A protein surface that sets aromatic rings beside positively charged side chains poses a chemical problem: a binder has to cover the oily parts without cutting the charges off from water or from a partner. That was the problem here. The target was a bacterial glutaredoxin domain-containing protein, and the binder was a helical minibinder of 92 residues.

The target sequence was: MPMDEYLETVEGEKDDHDLRLFALSTCAWCRKARNFLDENKLHYRYVYVDLLEGESQKKVFEEVSKYNPRRTFPTLVVDGGEVIAGFNEDKYREALL

The starting binder was: SKEERHLAELLRELRELVRAFKRLEKLGKKRVKKSKDKKLVKKIVKEMNKTTKEFNAKVKKFRNSTDLDVMENIVASMEFLALEMKIEVKQL

A model of the two together, with the target as the first chain:
């Protein structure tokens, strides 16, 4: 994926899914999403889009905007297909556990 | 209560977002005034005006809401719009 170079890996025992989380460093809901993933020991990658610089930030922001028509953070992309917009514990649990 | 703490947090986030968005508006106006690239300015100002209109609409919807889940979604949208505005202003 063209955005993979910006993602940071968080190691987890449960690696059944390719999880990419697009987030903001100042976003409470993004913190809740990461807490859920960490607490359930899921392997995932993430980026704080607000901490990217220049064209990288613009490129990633535009890509997230295409995946998430609700135009919100966080955005979780599951297995390169399903997109979960925002944080909802029930949706995360159903999809990932 | 947990609901009261969440509402207080959302209100704090709203205030911070409004302040940040106003700073971006001021910076954008300054960069427009200094720019010699009229074609770029016209393009970016159009984008900034659209983003600002959406942001202000979200502020109004937040103020008219009593549903915590709706308010949470509005703040999430406002965070998206604030980053969008920042990216637009940076192009100037």
């Amino acid at each position: 994926m063209p955005m993979d170079e910006y993602l940071e890996t968080v190691e987890g025992e449960k690696d059944d899914h390719d999880l990419r989380l697009f987030a903001l460093s100042t976003c409470a809901w993004c913190r809740k999403a990461r807490n859920f993933l960490d607490e359930n020991k899921l392997h995932y990658r993430y980026v704080y889009v607000d901490l990217l610089e220049g064209e990288s930030q613009k490129k990633v922001f535009e890509e997230v905007s295409k995946y998430n028509p609700r135009r919100t953070f966080p955005t979780l992309v599951v297995d390169g297909g399903e997109v979960i917009a925002g944080f909802n514990e029930d949706k995360y649990r159903e999809a990932l556990l | 209560s947990k609901e009261e703490r969440h509402l207080a947090e959302l209100l704090r986030e709203l205030r911070e977002l409004v302040r940040a968005f106003k700073r971006l508006e001021k910076l954008g106006k300054k960069r427009v005034k200094k720019s010699k690239d009229k074609k770029l300015v016209k393009k970016i100002v159009k984008e900034m005006n659209k983003t600002t209109k959406e942001f202000n609409a979200k502020v109004k919807k937040f103020r008219n809401s009593t549903d915590l889940d709706v308010m949470e979604n509005i703040v999430a949208s406002m965070e998206f719009l604030a980053l969008e505005m920042k990216i637009e202003v940076k192009q100037l």

Nothing was measured at the bench, and every structure and outcome came from computational prediction. Each variant carried one or two swaps in the binder and was compared with the working design, meaning the best sequence up to that point.

The first variant combined Glu72 to Met with Ile87 to His, both on helix 3, which supplied most of the starting interface. Glu72 had rested against target Trp29, and Ile87 against target Gln57, Lys58 and Phe61. Under these swaps, predicted affinity moved sharply downward. The binder could no longer be placed reliably. A polar ring may have suited the Phe61 surface poorly, but neither swap was tested alone.

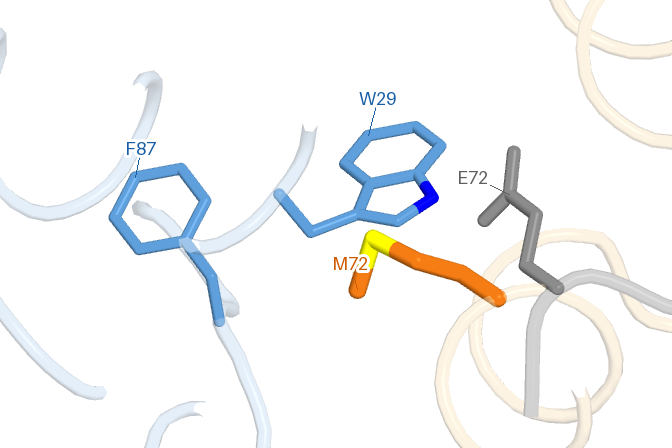
Glu72 to Met near target Trp29 and Phe87, with the old side chain gray, the new one orange and target residues blue. Each close-up shows one of several predicted models, with close polar atoms joined by dashes; a bond that most other predictions lack is treated as absent in the text.

Phe80, in the middle of helix 3, sat among target Phe61, Ser65, Arg71, Thr72 and Phe73. When Phe80 to Met was evaluated, the result was a far looser predicted binder than the working design. No dependable binding position emerged. Methionine is also hydrophobic, so the pocket probably needed the breadth and rigidity of a ring.

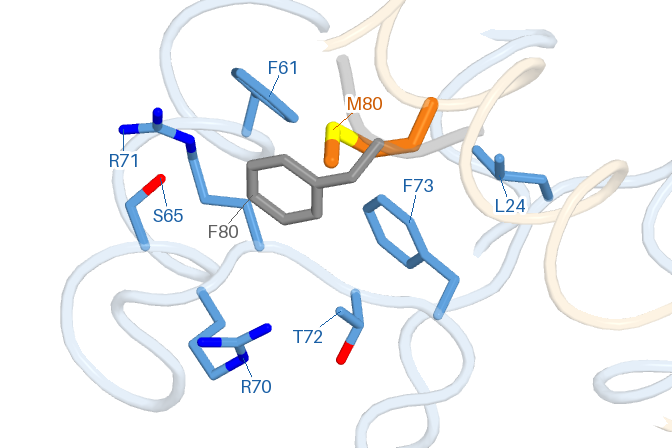
Phe80 to Met among target Phe61, Ser65, Arg71, Thr72 and Phe73.

Ala76 to Val came with Lys90 to Tyr on the same helix. The alanine had grazed target Thr72 and Phe73, and the lysine had grazed target Gln57. This binder was a weaker predicted hit than the working design. Valine leaned against target Trp29, Thr72 and Phe73, while tyrosine found no lasting partner. The added contact may have meant crowding, though either swap could have been responsible.

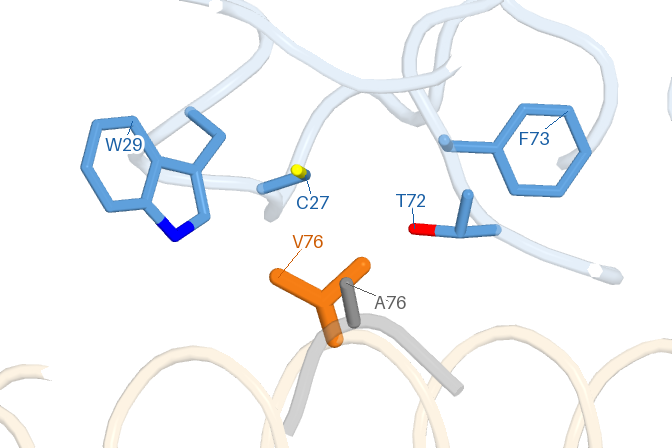
Ala76 to Val beside target Cys27, Trp29, Thr72 and Phe73.

Next, Glu72 to Phe was paired with Leu83 to Val. Glu72 lay against target Trp29, while Leu83, further along helix 3, met target Val49, Phe61 and Phe73. Under this pair, computed affinity moved downward. Phenylalanine stayed on Trp29, and valine touched target Leu24 and Phe61 but let go of Val49 and Phe73. The shorter side chain possibly underfilled that hydrophobic patch, although its effect was not isolated.

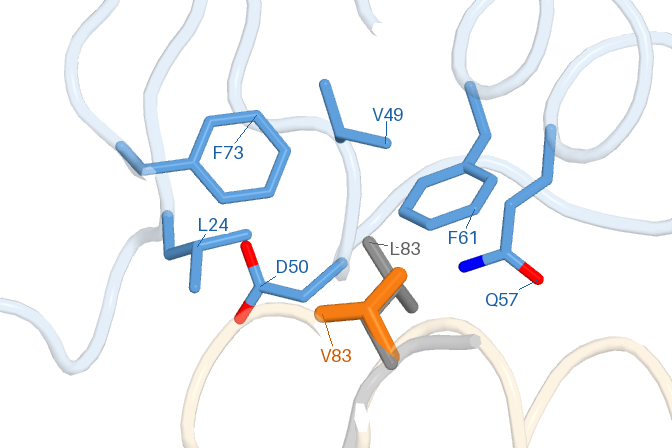
Leu83 to Val near target Leu24, Val49, Phe61 and Phe73.

Glu79 on helix 3 only brushed target Leu24, Thr26 and Cys27. The swap evaluated there was Glu79 to Leu, and the binder was modelled as looser than the working design. Its placement became uncertain, which the faint original contacts did not explain.

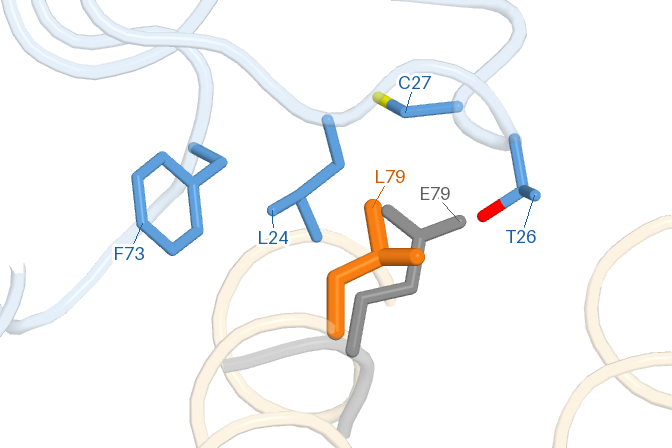
Glu79 to Leu beside target Leu24, Thr26, Cys27 and Phe73.

Leu83 to Pro and Gln91 to Glu changed the leucine facing target Val49, Phe61 and Phe73 and a glutamine that met target Lys58 from the end of helix 3. The binder with both was a much weaker predicted hit. It had no well-defined place on the target. Proline lacks the amide hydrogen that a helix relies on and plausibly distorted this one, though the new glutamate may also have contributed.

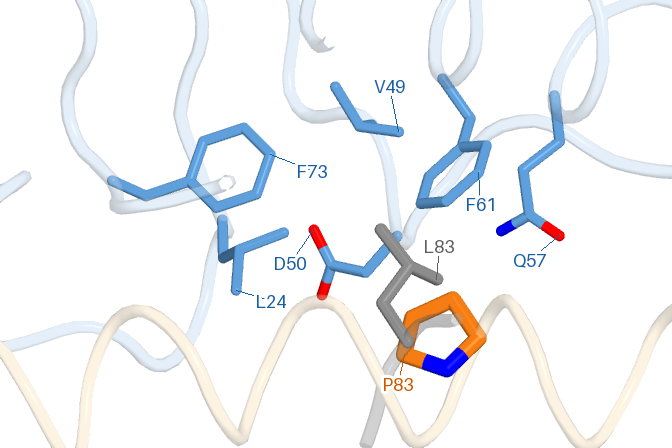
Leu83 to Pro near target Val49, Phe61 and Phe73.

Glu79 to Val again replaced the glutamate at the fringe of target Leu24, Thr26 and Cys27. Under this swap, expected affinity moved steeply downward. The complex could not be modelled with confidence. Both hydrophobic replacements had fared badly, suggesting a need for polarity or charge, and valine's poor fit to helices may have added to the cost.

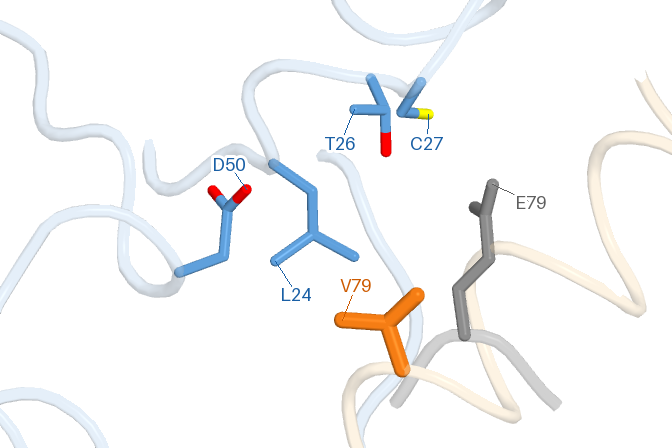
Glu79 to Val beside target Leu24, Thr26, Cys27 and Asp50.

Glu72 to Gln was combined with Ser77 to Asn, also on helix 3. Glu72 had touched target Trp29, and Ser77 had skimmed target Arg71 and Thr72. This pair gave a tighter predicted binder than the working design. Gln72 kept the tryptophan contact and hydrogen-bonded to the backbone of target Phe87, while Asn77 bonded to the backbone of target Arg71. Helix 1 joined in, with binder His6 and Leu10 against target Trp29 and binder Glu9 in a salt bridge with target Lys32, although binder Ile87 left target Lys58. The amides probably helped seat the binder, in shares that could not be separated. Both were carried forward.

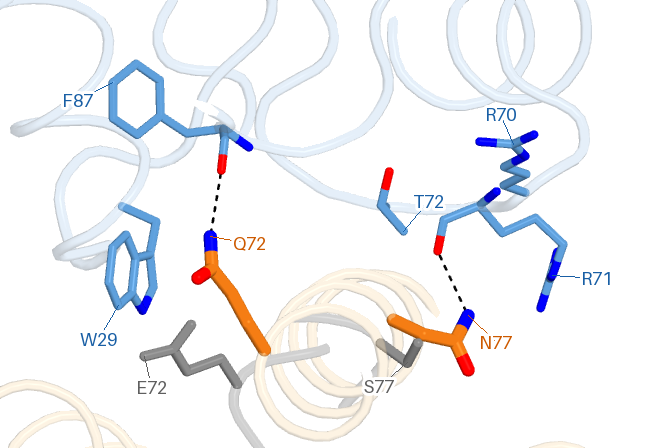
Glu72 to Gln and Ser77 to Asn with target Trp29, Arg70, Arg71, Thr72 and Phe87.

His6 to Val was then tried with Glu79 to Val. His6 now lay on target Trp29, and Glu79 on target Cys27. This binder was a far weaker hit in the prediction. No trustworthy arrangement was found. Valine at 79 had already been costly alone, so the result said little about His6.

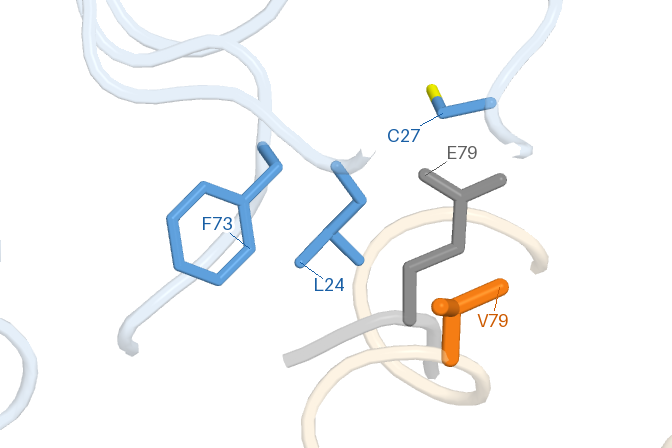
Glu79 to Val near target Leu24, Cys27 and Phe73.

Glu84 to Gln altered a helix 3 residue that touched target Phe61 and formed a salt bridge with target Arg71. Under this swap, modelled affinity moved far downward. Glutamine kept the Phe61 contact but lost the bridge, and binder His6, Glu9 and Leu10 lost their hold on target Trp29 and Lys32. Since the two side chains are nearly the same size, charge was the likely difference.

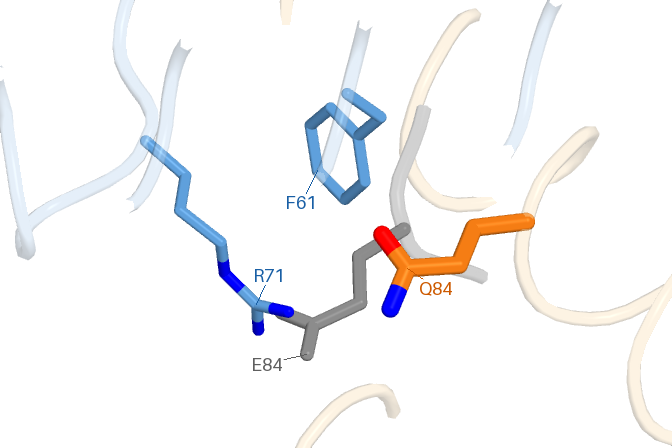
Glu84 to Gln beside target Phe61 and Arg71.

Leu81 on helix 3 made only glancing contact with target Arg71. When Leu81 to His was evaluated, the binder was predicted to be much looser. Histidine touched Arg71 just as faintly, but binder Glu9 lost its bridge to target Lys32, and binder Leu10 and Glu13 lost their packing and hydrogen bond, respectively, with target Trp29. The leucine may have supported the binder's own fold and so positioned helix 1.

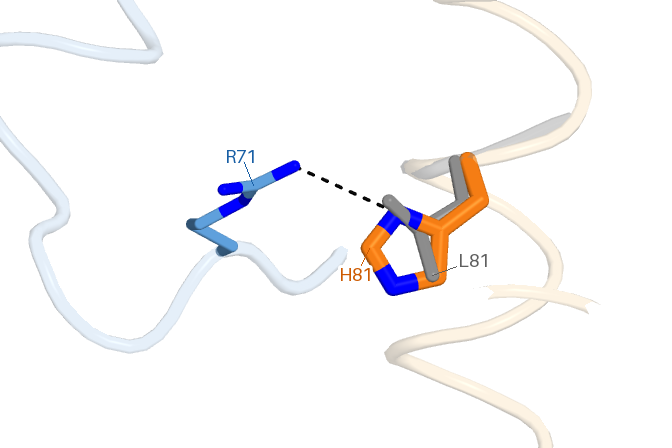
Leu81 to His near target Arg71.

Glu13 to Phe replaced the helix 1 residue that hydrogen-bonded to target Trp29. The binder with this swap was a much weaker computed hit. The ring found no stable contact, and the links from binder His6, Glu9 and Gln72 to target Trp29, Lys32 and Phe87, respectively, disappeared. A bulky ring apparently could not stand in for a polar partner there.

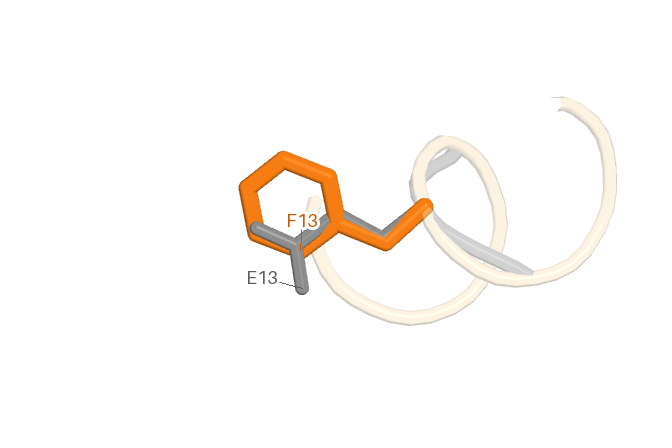
Glu13 to Phe, with the old binder laid onto the new pose and no target residue near enough to draw.

Phe80 to Tyr and Glu84 to Lys changed the ring nestled by target Phe61 and Phe73 and the acid paired with target Arg71. Under the two swaps, predicted affinity dropped a long way. Tyrosine hydrogen-bonded to target Ser65 but lost target Thr72. Lysine still touched Phe61 while putting a positive charge beside Arg71. Repulsion was a plausible cause, given the cost of merely neutralizing Glu84, and tyrosine's own effect remained unknown.

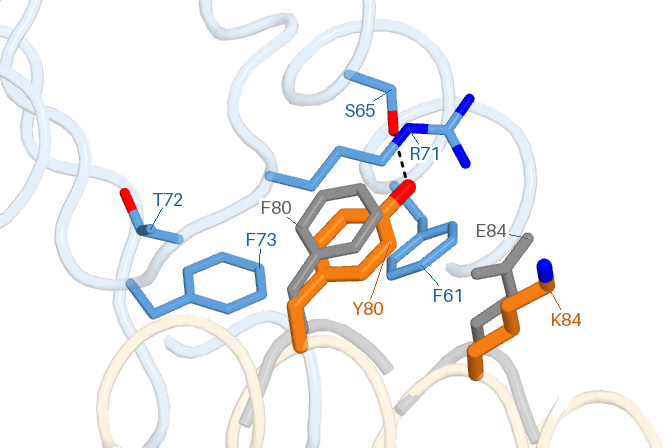
Phe80 to Tyr and Glu84 to Lys among target Phe61, Ser65, Arg71, Thr72 and Phe73.

Binder Asn73, early in helix 3, scarcely reached target Thr72. The swap evaluated was Asn73 to Asp, and the binder was modelled as tighter than the working design. Aspartate formed a salt bridge with target Arg70, probably gaining attraction with almost no change in shape. The swap was kept.

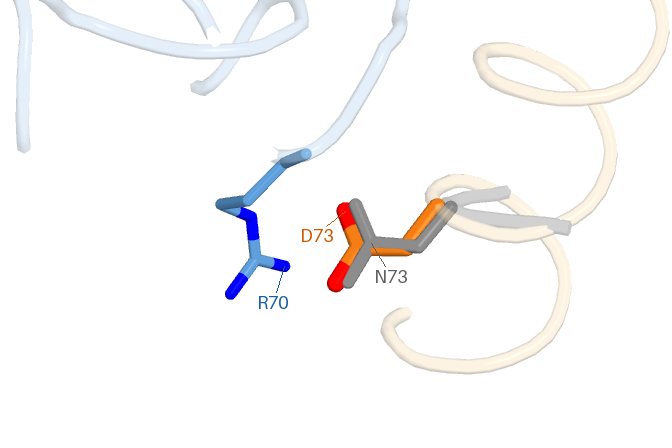
Asn73 to Asp beside target Arg70.

Glu16 to Arg reversed the charge of a helix 1 residue that had no consistent target contact. This binder was a far stronger predicted hit. Arginine lay against target Thr26 and hydrogen-bonded to its side chain and backbone. Its reach and hydrogen-bond donors seemingly outweighed the loss of binder His6's packing and binder Glu13's hydrogen bond at target Trp29. Arg16 joined the working design.

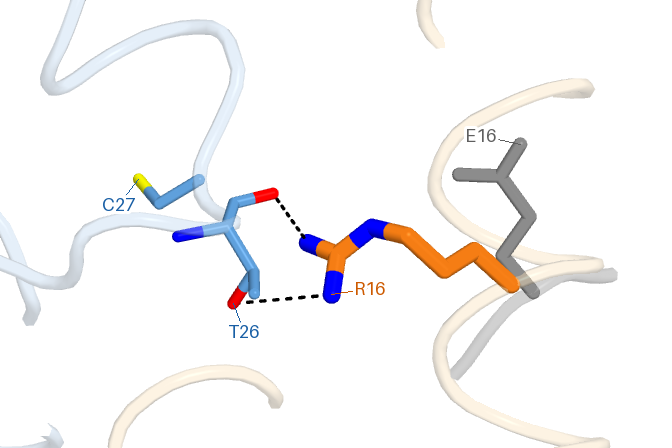
Glu16 to Arg beside target Thr26 and Cys27.

His6 to Trp enlarged a helix 1 residue that by now only skimmed target Trp29. Under this swap, computed affinity hardly moved. The contact stayed just as faint, suggesting that the position lay too far out for ring size to matter. Histidine was retained.

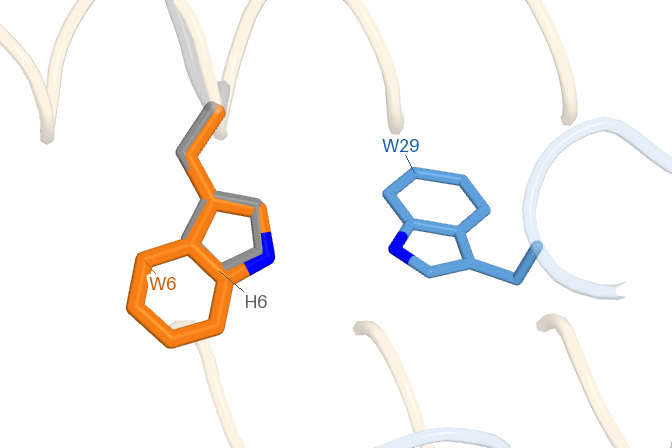
His6 to Trp near target Trp29.

Ala76 now sat against target Thr72 and shared a backbone-to-backbone hydrogen bond with target Phe73. Ala76 to Val, evaluated alone this time, gave a far looser predicted binder. Valine kept those contacts and added target Trp29, but binder Arg16 lost its bond to the side chain of target Thr26. The extra bulk probably shifted a close-fitting helix, consistent with the earlier variant containing this swap.

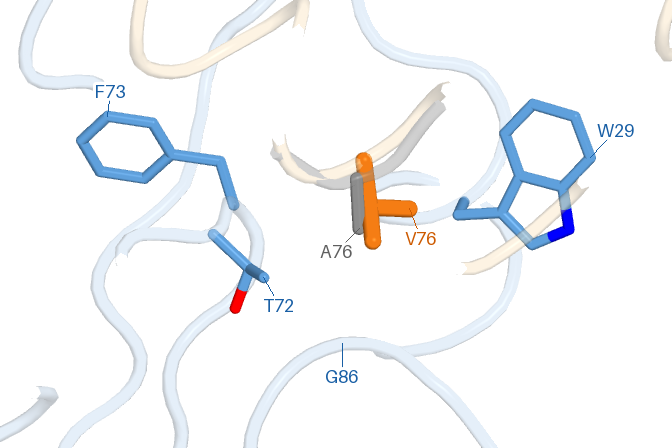
Ala76 to Val among target Trp29, Thr72, Phe73 and Gly86.

Glu13 to Ile changed a helix 1 residue that now rested on target Ala28 and Trp29. This binder was expected to be a much weaker hit. Isoleucine kept only Trp29, binder Arg16 lost its packing and side-chain bond with target Thr26, and binder Glu79 left target Leu24. As with phenylalanine, a hydrophobic replacement seemed to unsettle contacts well beyond its own.

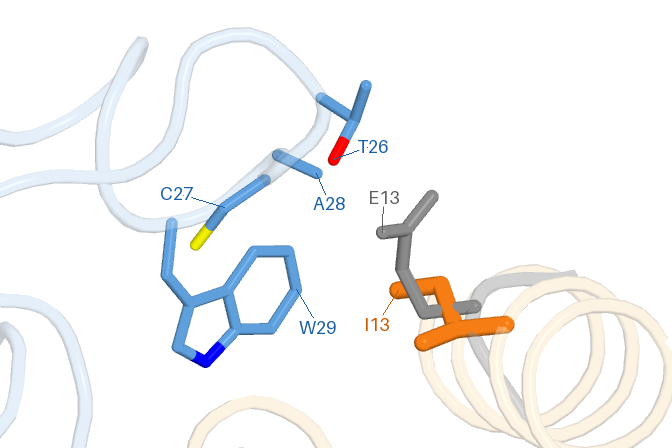
Glu13 to Ile near target Thr26, Cys27, Ala28 and Trp29.

Lys90 to Gly removed a side chain that hydrogen-bonded to target Gln57 from near the end of helix 3. Under this swap, predicted affinity stayed about level. Glycine made no persistent contact, so the bond was probably worth little, as is common where water competes. Lysine stayed.

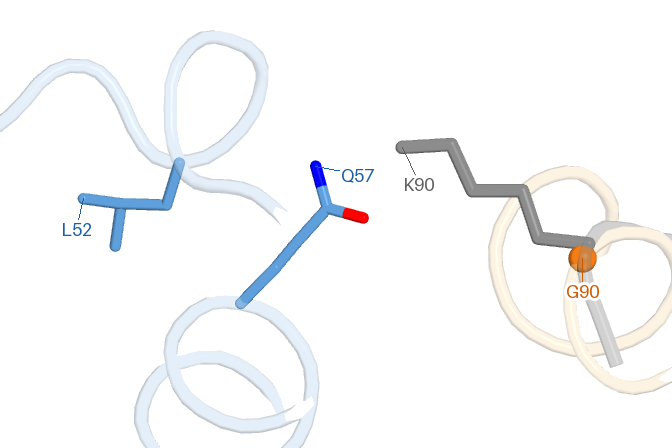
Lys90 to Gly near target Leu52 and Gln57.

The best design overall carried Glu16 to Arg, Glu72 to Gln, Asn73 to Asp and Ser77 to Asn. Its interface was modelled confidently, and it was predicted to bind far better than the starting binder.

Its sequence was: SKEERHLAELLRELRRLVRAFKRLEKLGKKRVKKSKDKKLVKKIVKEMNKTTKEFNAKVKKFRNSTDLDVMQDIVANMEFLALEMKIEVKQL

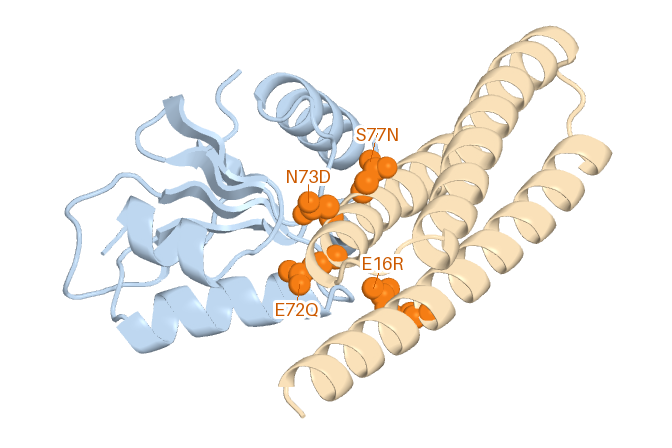
The whole final complex, with the target pale blue, the binder pale orange and side chains that differ from the start as orange spheres.

The predictions favored a hydrophobic center on binder helix 3, with Phe80, Leu83 and Ile87 gathered around target Phe61 and a small alanine at 76 where the backbones met. Around that center they favored acids at binder positions 73 and 84, facing target Arg70 and Arg71, and the amides at 72 and 77, tested together, reaching the target backbone. On helix 1 they favored arginine at 16 for target Thr26 and glutamate at 13 beside target Trp29. Binder positions 6 and 90 each tolerated the swap tried there alone.

They argued against losing the ring at 80 or the negative charge at 84, against added bulk at 76, against hydrophobic replacements for the glutamates at 13 and 79, and against histidine for Leu81. Variants with valine or proline at 83 also fell behind, though each carried a second swap. In these models, the target was best served by a snug hydrophobic center with polar side chains matched to its charges and exposed backbone.